# Side-chain recognition at a putative gamma-glutamylcyclotransferase

A surface that sets aromatic and aliphatic side chains beside charged loops poses two chemical problems: covering the nonpolar groups and satisfying the polar ones. Such a site, on a putative gamma-glutamylcyclotransferase from Deinococcus (possibly one domain of it), was the target of a 92-residue minibinder. All structures and binding changes were computed, and none was measured in the laboratory.

Target sequence: MTPPDSPALTTVFVYGTLMPGERNEHVARQGGDFQARPATLSGYRLIDLRPEAYPGVVSGTDTDMVTGYALTYAPAEWPTVLSFLDALEGLHETPPLYRRAAVTVQVAGQDEPAWVYLYARADRLAQAGAQTVASGDWRTVSDRALPATGDR

Starting binder: GEEDEKMIKKFFSESKDGKKAYDELEKLSPIEQKIIKKYVLKVLKDPNITIKELMDKYDEAKKDLKENGADTEASRKVAVQMFPVLLQNYKR

The binder initially presented its fourth and fifth helices to the target's His26, Gln30, Phe84, Leu88 and their neighbours. Each variant was made from the best design so far, called the baseline, and compared with it.

## I51R and R92K

If tested, the variant with I51R and R92K was expected to fall far behind the baseline. The binder's Ile51 had packed against target Leu88, while its terminal Arg92 formed a salt bridge with target Glu93. No reliable pose emerged afterwards. Placing a charge beside leucine may have been costly, but neither substitution was isolated here.

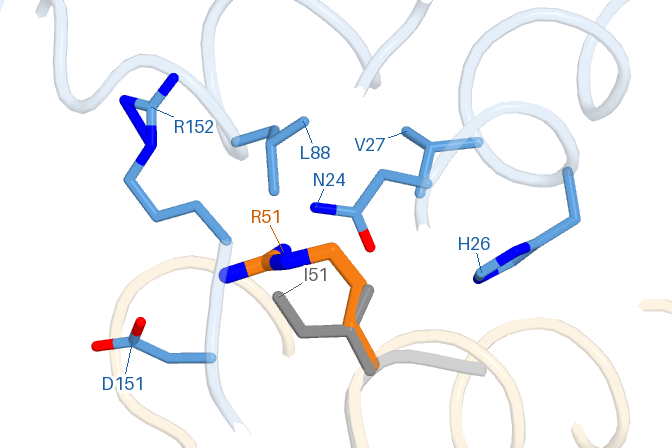
I51R overlaid on the earlier pose near target His26, Val27 and Leu88, with the old side chain gray, the new one orange and target residues blue. Throughout, dashed lines are the polar contacts of just the one model drawn; the text follows the consensus of the predictions, so the two can differ.

## Y90Q

The model indicated that Y90Q left binding about unchanged. The binder's Tyr90, in the terminal loop, had only grazed target Asp151, and glutamine made no lasting contact. The ring apparently contributed little in this pose.

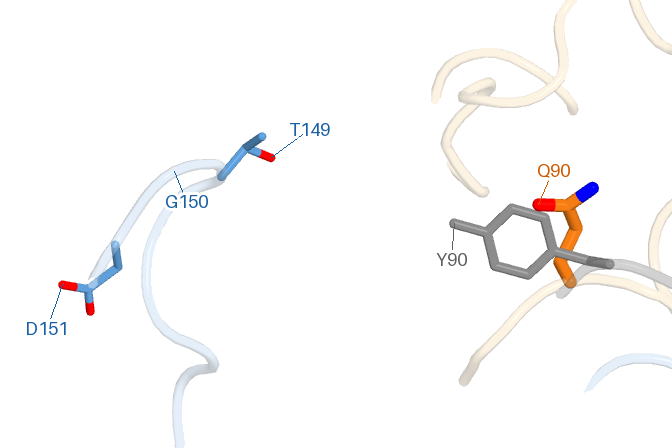
Y90Q near target Thr149, Gly150 and Asp151.

## F83M

The binder carrying F83M was predicted to underperform the baseline by a wide margin. Its Phe83, in the fifth helix, had rested against target Phe84, and with methionine the complex could not be placed with confidence. A flexible hydrophobic chain was apparently a poor replacement for a rigid ring against this aromatic partner.

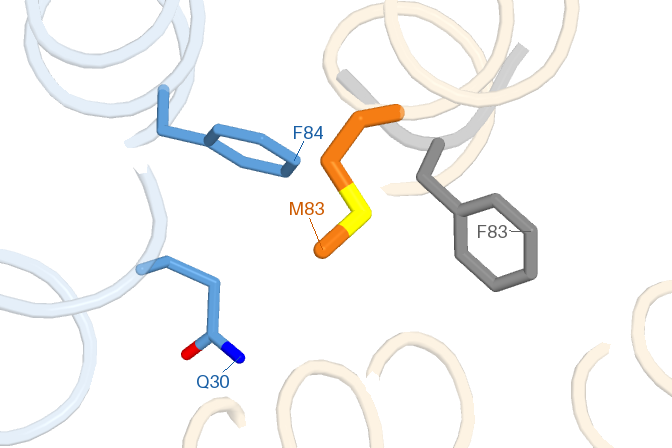
F83M overlaid on the earlier pose near target Gln30 and Phe84.

## K52A and R92Y

Carrying K52A and R92Y, the binder was predicted to bind far worse than the baseline. Alanine removed most of the side chain that had lain against target His26, and tyrosine removed the charge paired with target Glu93. No dependable pose remained, and either loss could have been responsible.

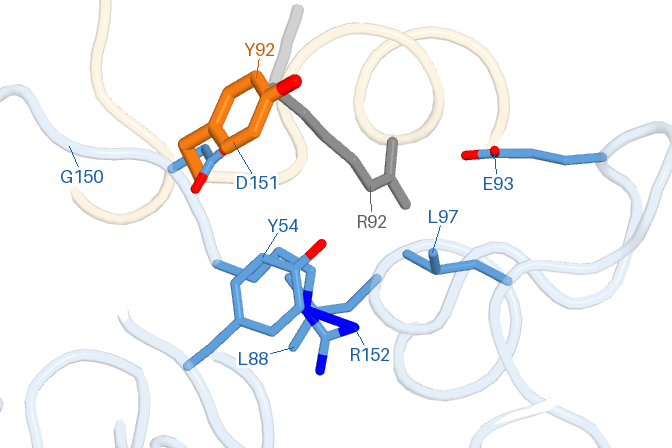
R92Y overlaid on the earlier pose near target Tyr54, Leu88 and Glu93.

## P84D

If tested, P84D was expected to trail the baseline badly. The binder's Pro84, in the fifth helix, had packed against target Ser83 and Phe84, whereas aspartate yielded no convincing pose. A carboxylate pressed against a phenyl ring would shed water with little compensation, a plausible cause.

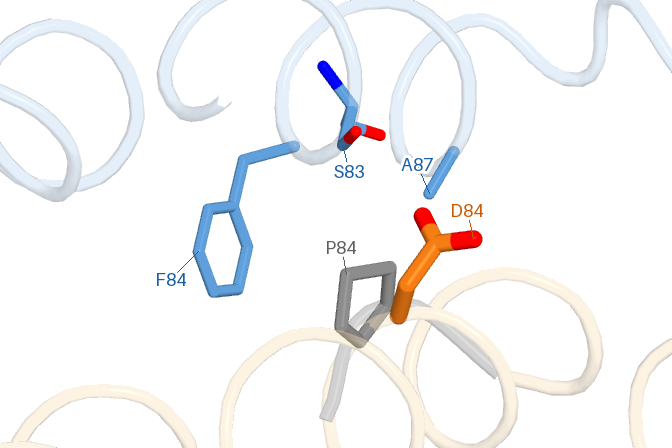
P84D overlaid on the earlier pose near target Ser83, Phe84 and Ala87.

## P84V and N89S

The model indicated that P84V with N89S greatly strengthened the interface, and this variant became the baseline. The binder's Val84 kept proline's contacts with target Ser83 and Phe84, and its Gln88 gained a backbone hydrogen bond to target His92. Neither asparagine nor serine at binder position 89 made steady target contact. Valine stayed nonpolar while restoring the backbone NH that proline lacks, which may have settled the helix, although the two substitutions were never separated.

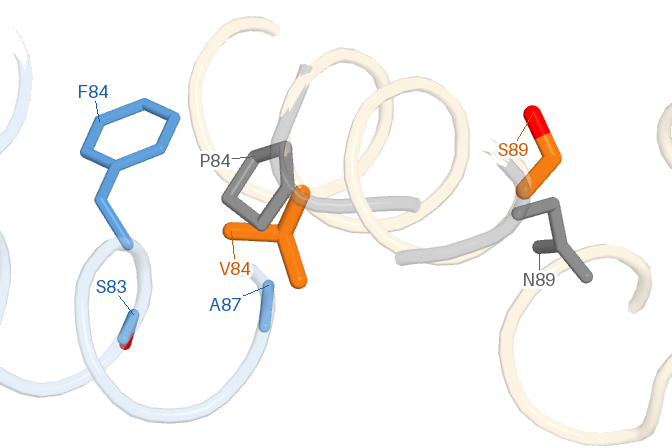
P84V and N89S, with target Ser83, Phe84 and Ala87.

## R92K

The binder carrying R92K alone was predicted to underperform the baseline severely. In this baseline, its Arg92 packed against target Tyr54 and Leu97, hydrogen-bonded to the backbone of Leu88 and formed a salt bridge with Glu89. Lysine merely brushed target Leu97 and Arg152, and binder Tyr58 lost contact with target Gln30. Positive charge alone seemed insufficient to hold the terminus in this arrangement.

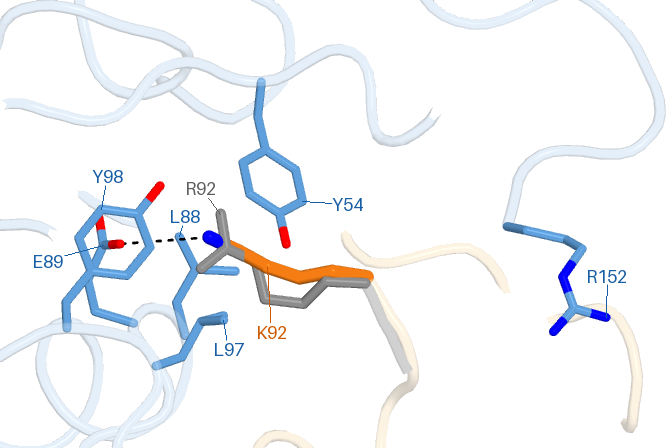
R92K near target Tyr54, Leu88, Glu89 and Leu97.

## P47K

Carrying P47K, the binder was predicted to bind better than the baseline, and the substitution was retained. Neither residue at this binder loop position made steady contact with the target, and the binder's Tyr58 lost its packing against target Gln30. The contacts did not explain the gain.

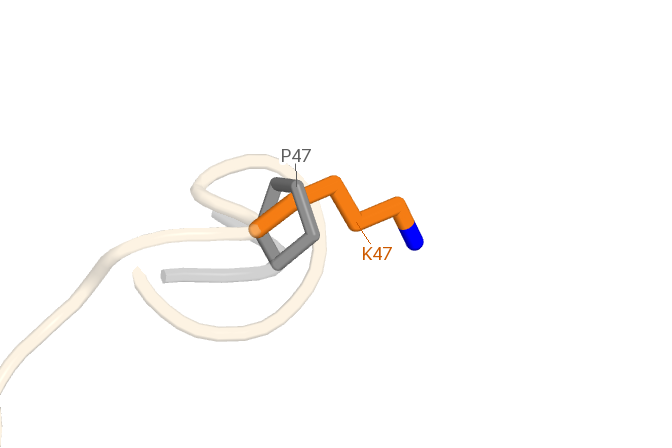
P47K, with no target residue close enough to be drawn.

## V80F

If tested, V80F was expected to finish well behind the baseline. The binder's Val80, in the fifth helix, had touched target Thr80, and phenylalanine reached further, to Ser83 and Phe84. Binder Tyr58 regained target Gln30, but binder Phe83 lost target Phe84 and binder Val84 lost target Ser83. The larger ring apparently displaced its neighbours from useful packing.

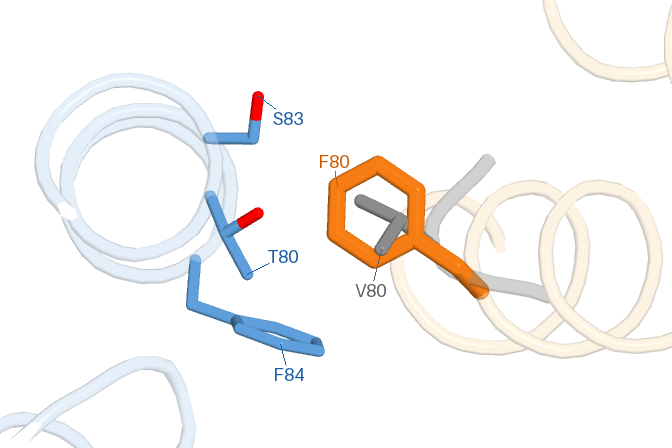
V80F near target Thr80, Ser83 and Phe84.

## V80R and R92Y

The model indicated that V80R with R92Y greatly weakened the interface. The binder's Arg80 kept the packing on target Thr80, hydrogen-bonded to it and reached Phe84. Its Tyr92, however, lay against target Arg152, giving up arginine's salt bridge with Glu89 and packing on Tyr54, Leu88, Leu97 and Tyr98. Both bulk at position 80 and the lost terminal contacts could have contributed.

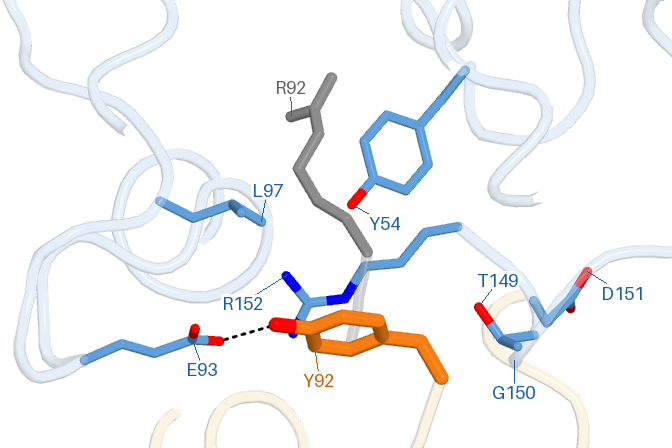
R92Y, with the earlier binder overlaid on the new pose, near target Tyr54, Leu97 and Arg152.

## Y90F

The binder carrying Y90F was predicted to outperform the baseline, and replaced it. Its Tyr90 had only skimmed target Arg152, whereas phenylalanine packed against it. Binder Leu87 gained target Val27, and binder Arg92 gained a backbone hydrogen bond to target Arg23. Against this, binder Met55 lost target Gln30, binder Arg92 lost target Leu97, and the hydrogen bond from binder Gln88 to target His92 disappeared. Removing the hydroxyl may have let the ring settle against the arginine and reseat the loop.

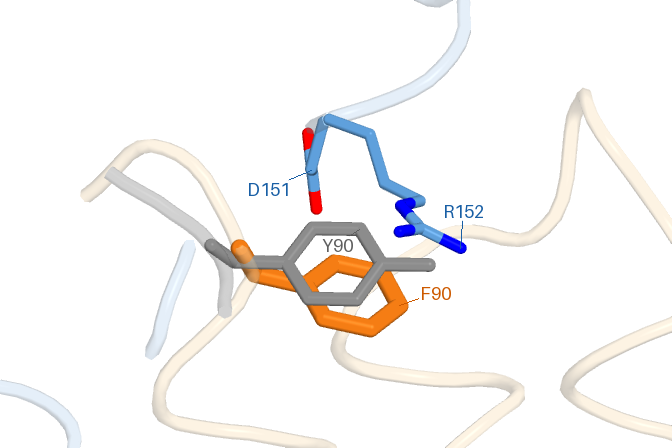
Y90F near target Asp151 and Arg152.

## F90M and K91E

Carrying F90M and K91E, the binder was predicted to bind far worse than the baseline. Its Phe90 and Lys91 had both packed against target Arg152, with Lys91 also forming a main-chain hydrogen bond with the backbone of Asp151. The pose shifted: Met90 found no steady partner, Glu91 grazed target Arg100 and Trp115, and binder Arg92 lost its hydrogen bonds to target Arg23 and Tyr98. Losing the ring, or placing an acid near target Asp151, may have dislodged the loop.

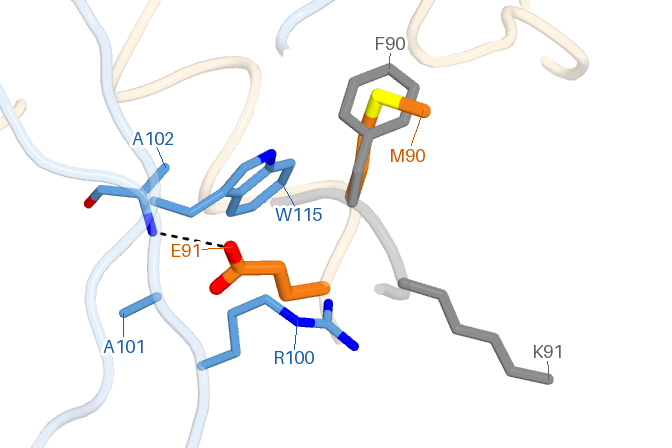
K91E and F90M, with the earlier binder overlaid on the new pose, near target Arg100 and Trp115.

## R92K with Phe90 present

If tested in this background, R92K was expected to come out about level with the baseline. Lysine preserved arginine's backbone hydrogen bond to target Arg23, packing on Tyr54, Leu88 and Tyr98, and salt bridge with Glu89, losing only the hydrogen bond to Tyr98. The contrast with the earlier R92K suggested that a better-seated loop could hold either cation in place. Arginine was kept.

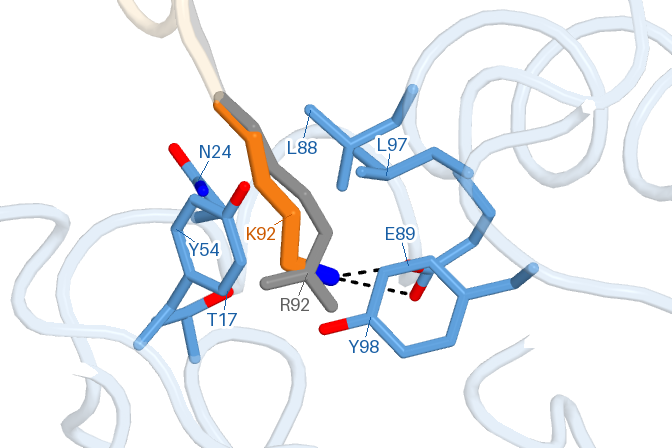
R92K near target Tyr54, Leu88, Glu89 and Tyr98.

## K52R and R92Y

The model indicated that K52R with R92Y sharply weakened the interface. The binder's Arg52 lay against target His26, as lysine had. Its Tyr92 packed among target Tyr54, Leu88, Glu89, Leu97 and Tyr98, but lacked arginine's salt bridge and hydrogen bonds. Binder Met55 and Leu87 both lost target Val27, although Met55 regained target Gln30 and binder Gln88 recovered its bond to target His92. The missing charge was a plausible cause, but R92Y was never examined alone.

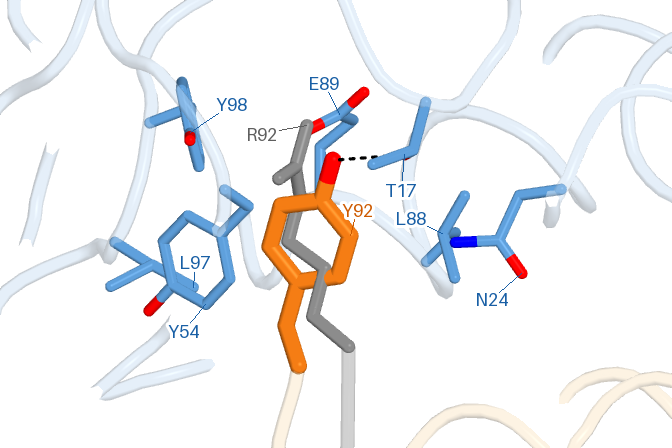
R92Y near target Tyr54, Leu88, Glu89 and Tyr98.

## F11T

The binder carrying F11T was predicted to underperform the baseline. Neither residue at this first-helix position made steady target contact. Nevertheless, binder Leu87 lost target Val27 and binder Arg92 lost target Arg23 and Leu88, while binder Met55 regained target Gln30. Phe11 may have supported the fold that positioned these side chains.

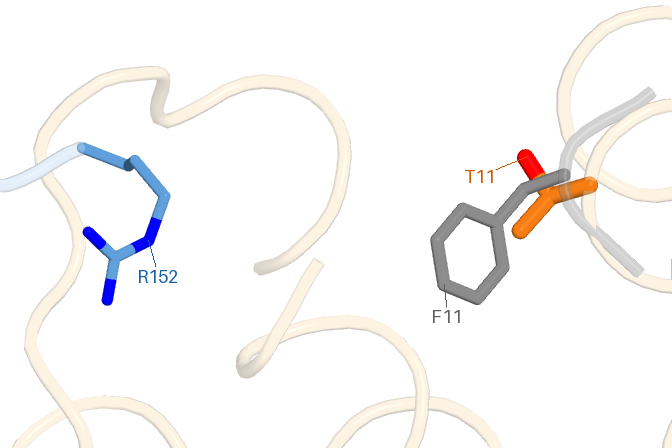
F11T, with target Arg152.

## What the target favored

The best design carried P47K, P84V, N89S and Y90F. It had a confidently modelled interface and was predicted to bind far better than the starting binder.

Final binder: GEEDEKMIKKFFSESKDGKKAYDELEKLSPIEQKIIKKYVLKVLKDKNITIKELMDKYDEAKKDLKENGADTEASRKVAVQMFVVLLQSFKR

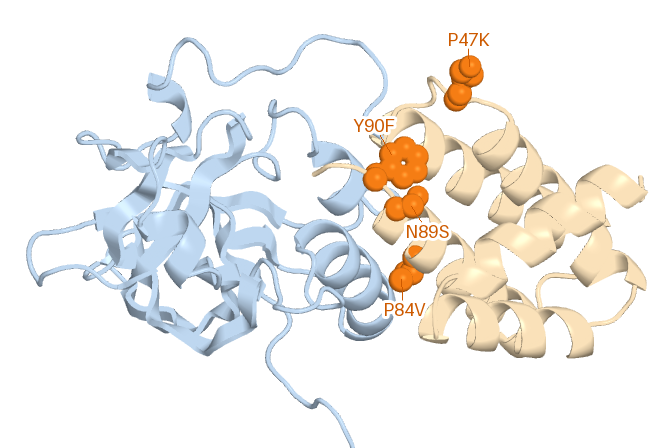
The final complex, with the target pale blue, the binder pale orange and the side chains that differ from the start as orange spheres.

The predictions favored a nonpolar face around target Phe84, built from binder Met55, Tyr58, Phe83, Val84 and Leu87, with Lys52 against target His26 and Gln88 against target Ala87 and His92. Binder position 83 preferred a ring to methionine, while positions 80 and 84 suited compact nonpolar side chains. In the terminal loop, they favored Phe90 and Lys91 against target Arg152, and a long cation at position 92, packed among target Tyr54, Leu88 and Tyr98 and paired with Glu89. Arginine was the more dependable choice there.

They disfavored bulk at binder position 80, an acid at 84 and replacement of Phe11 by threonine. Arg51, Glu91 and Tyr92 also appeared only in poor variants, though always alongside another substitution.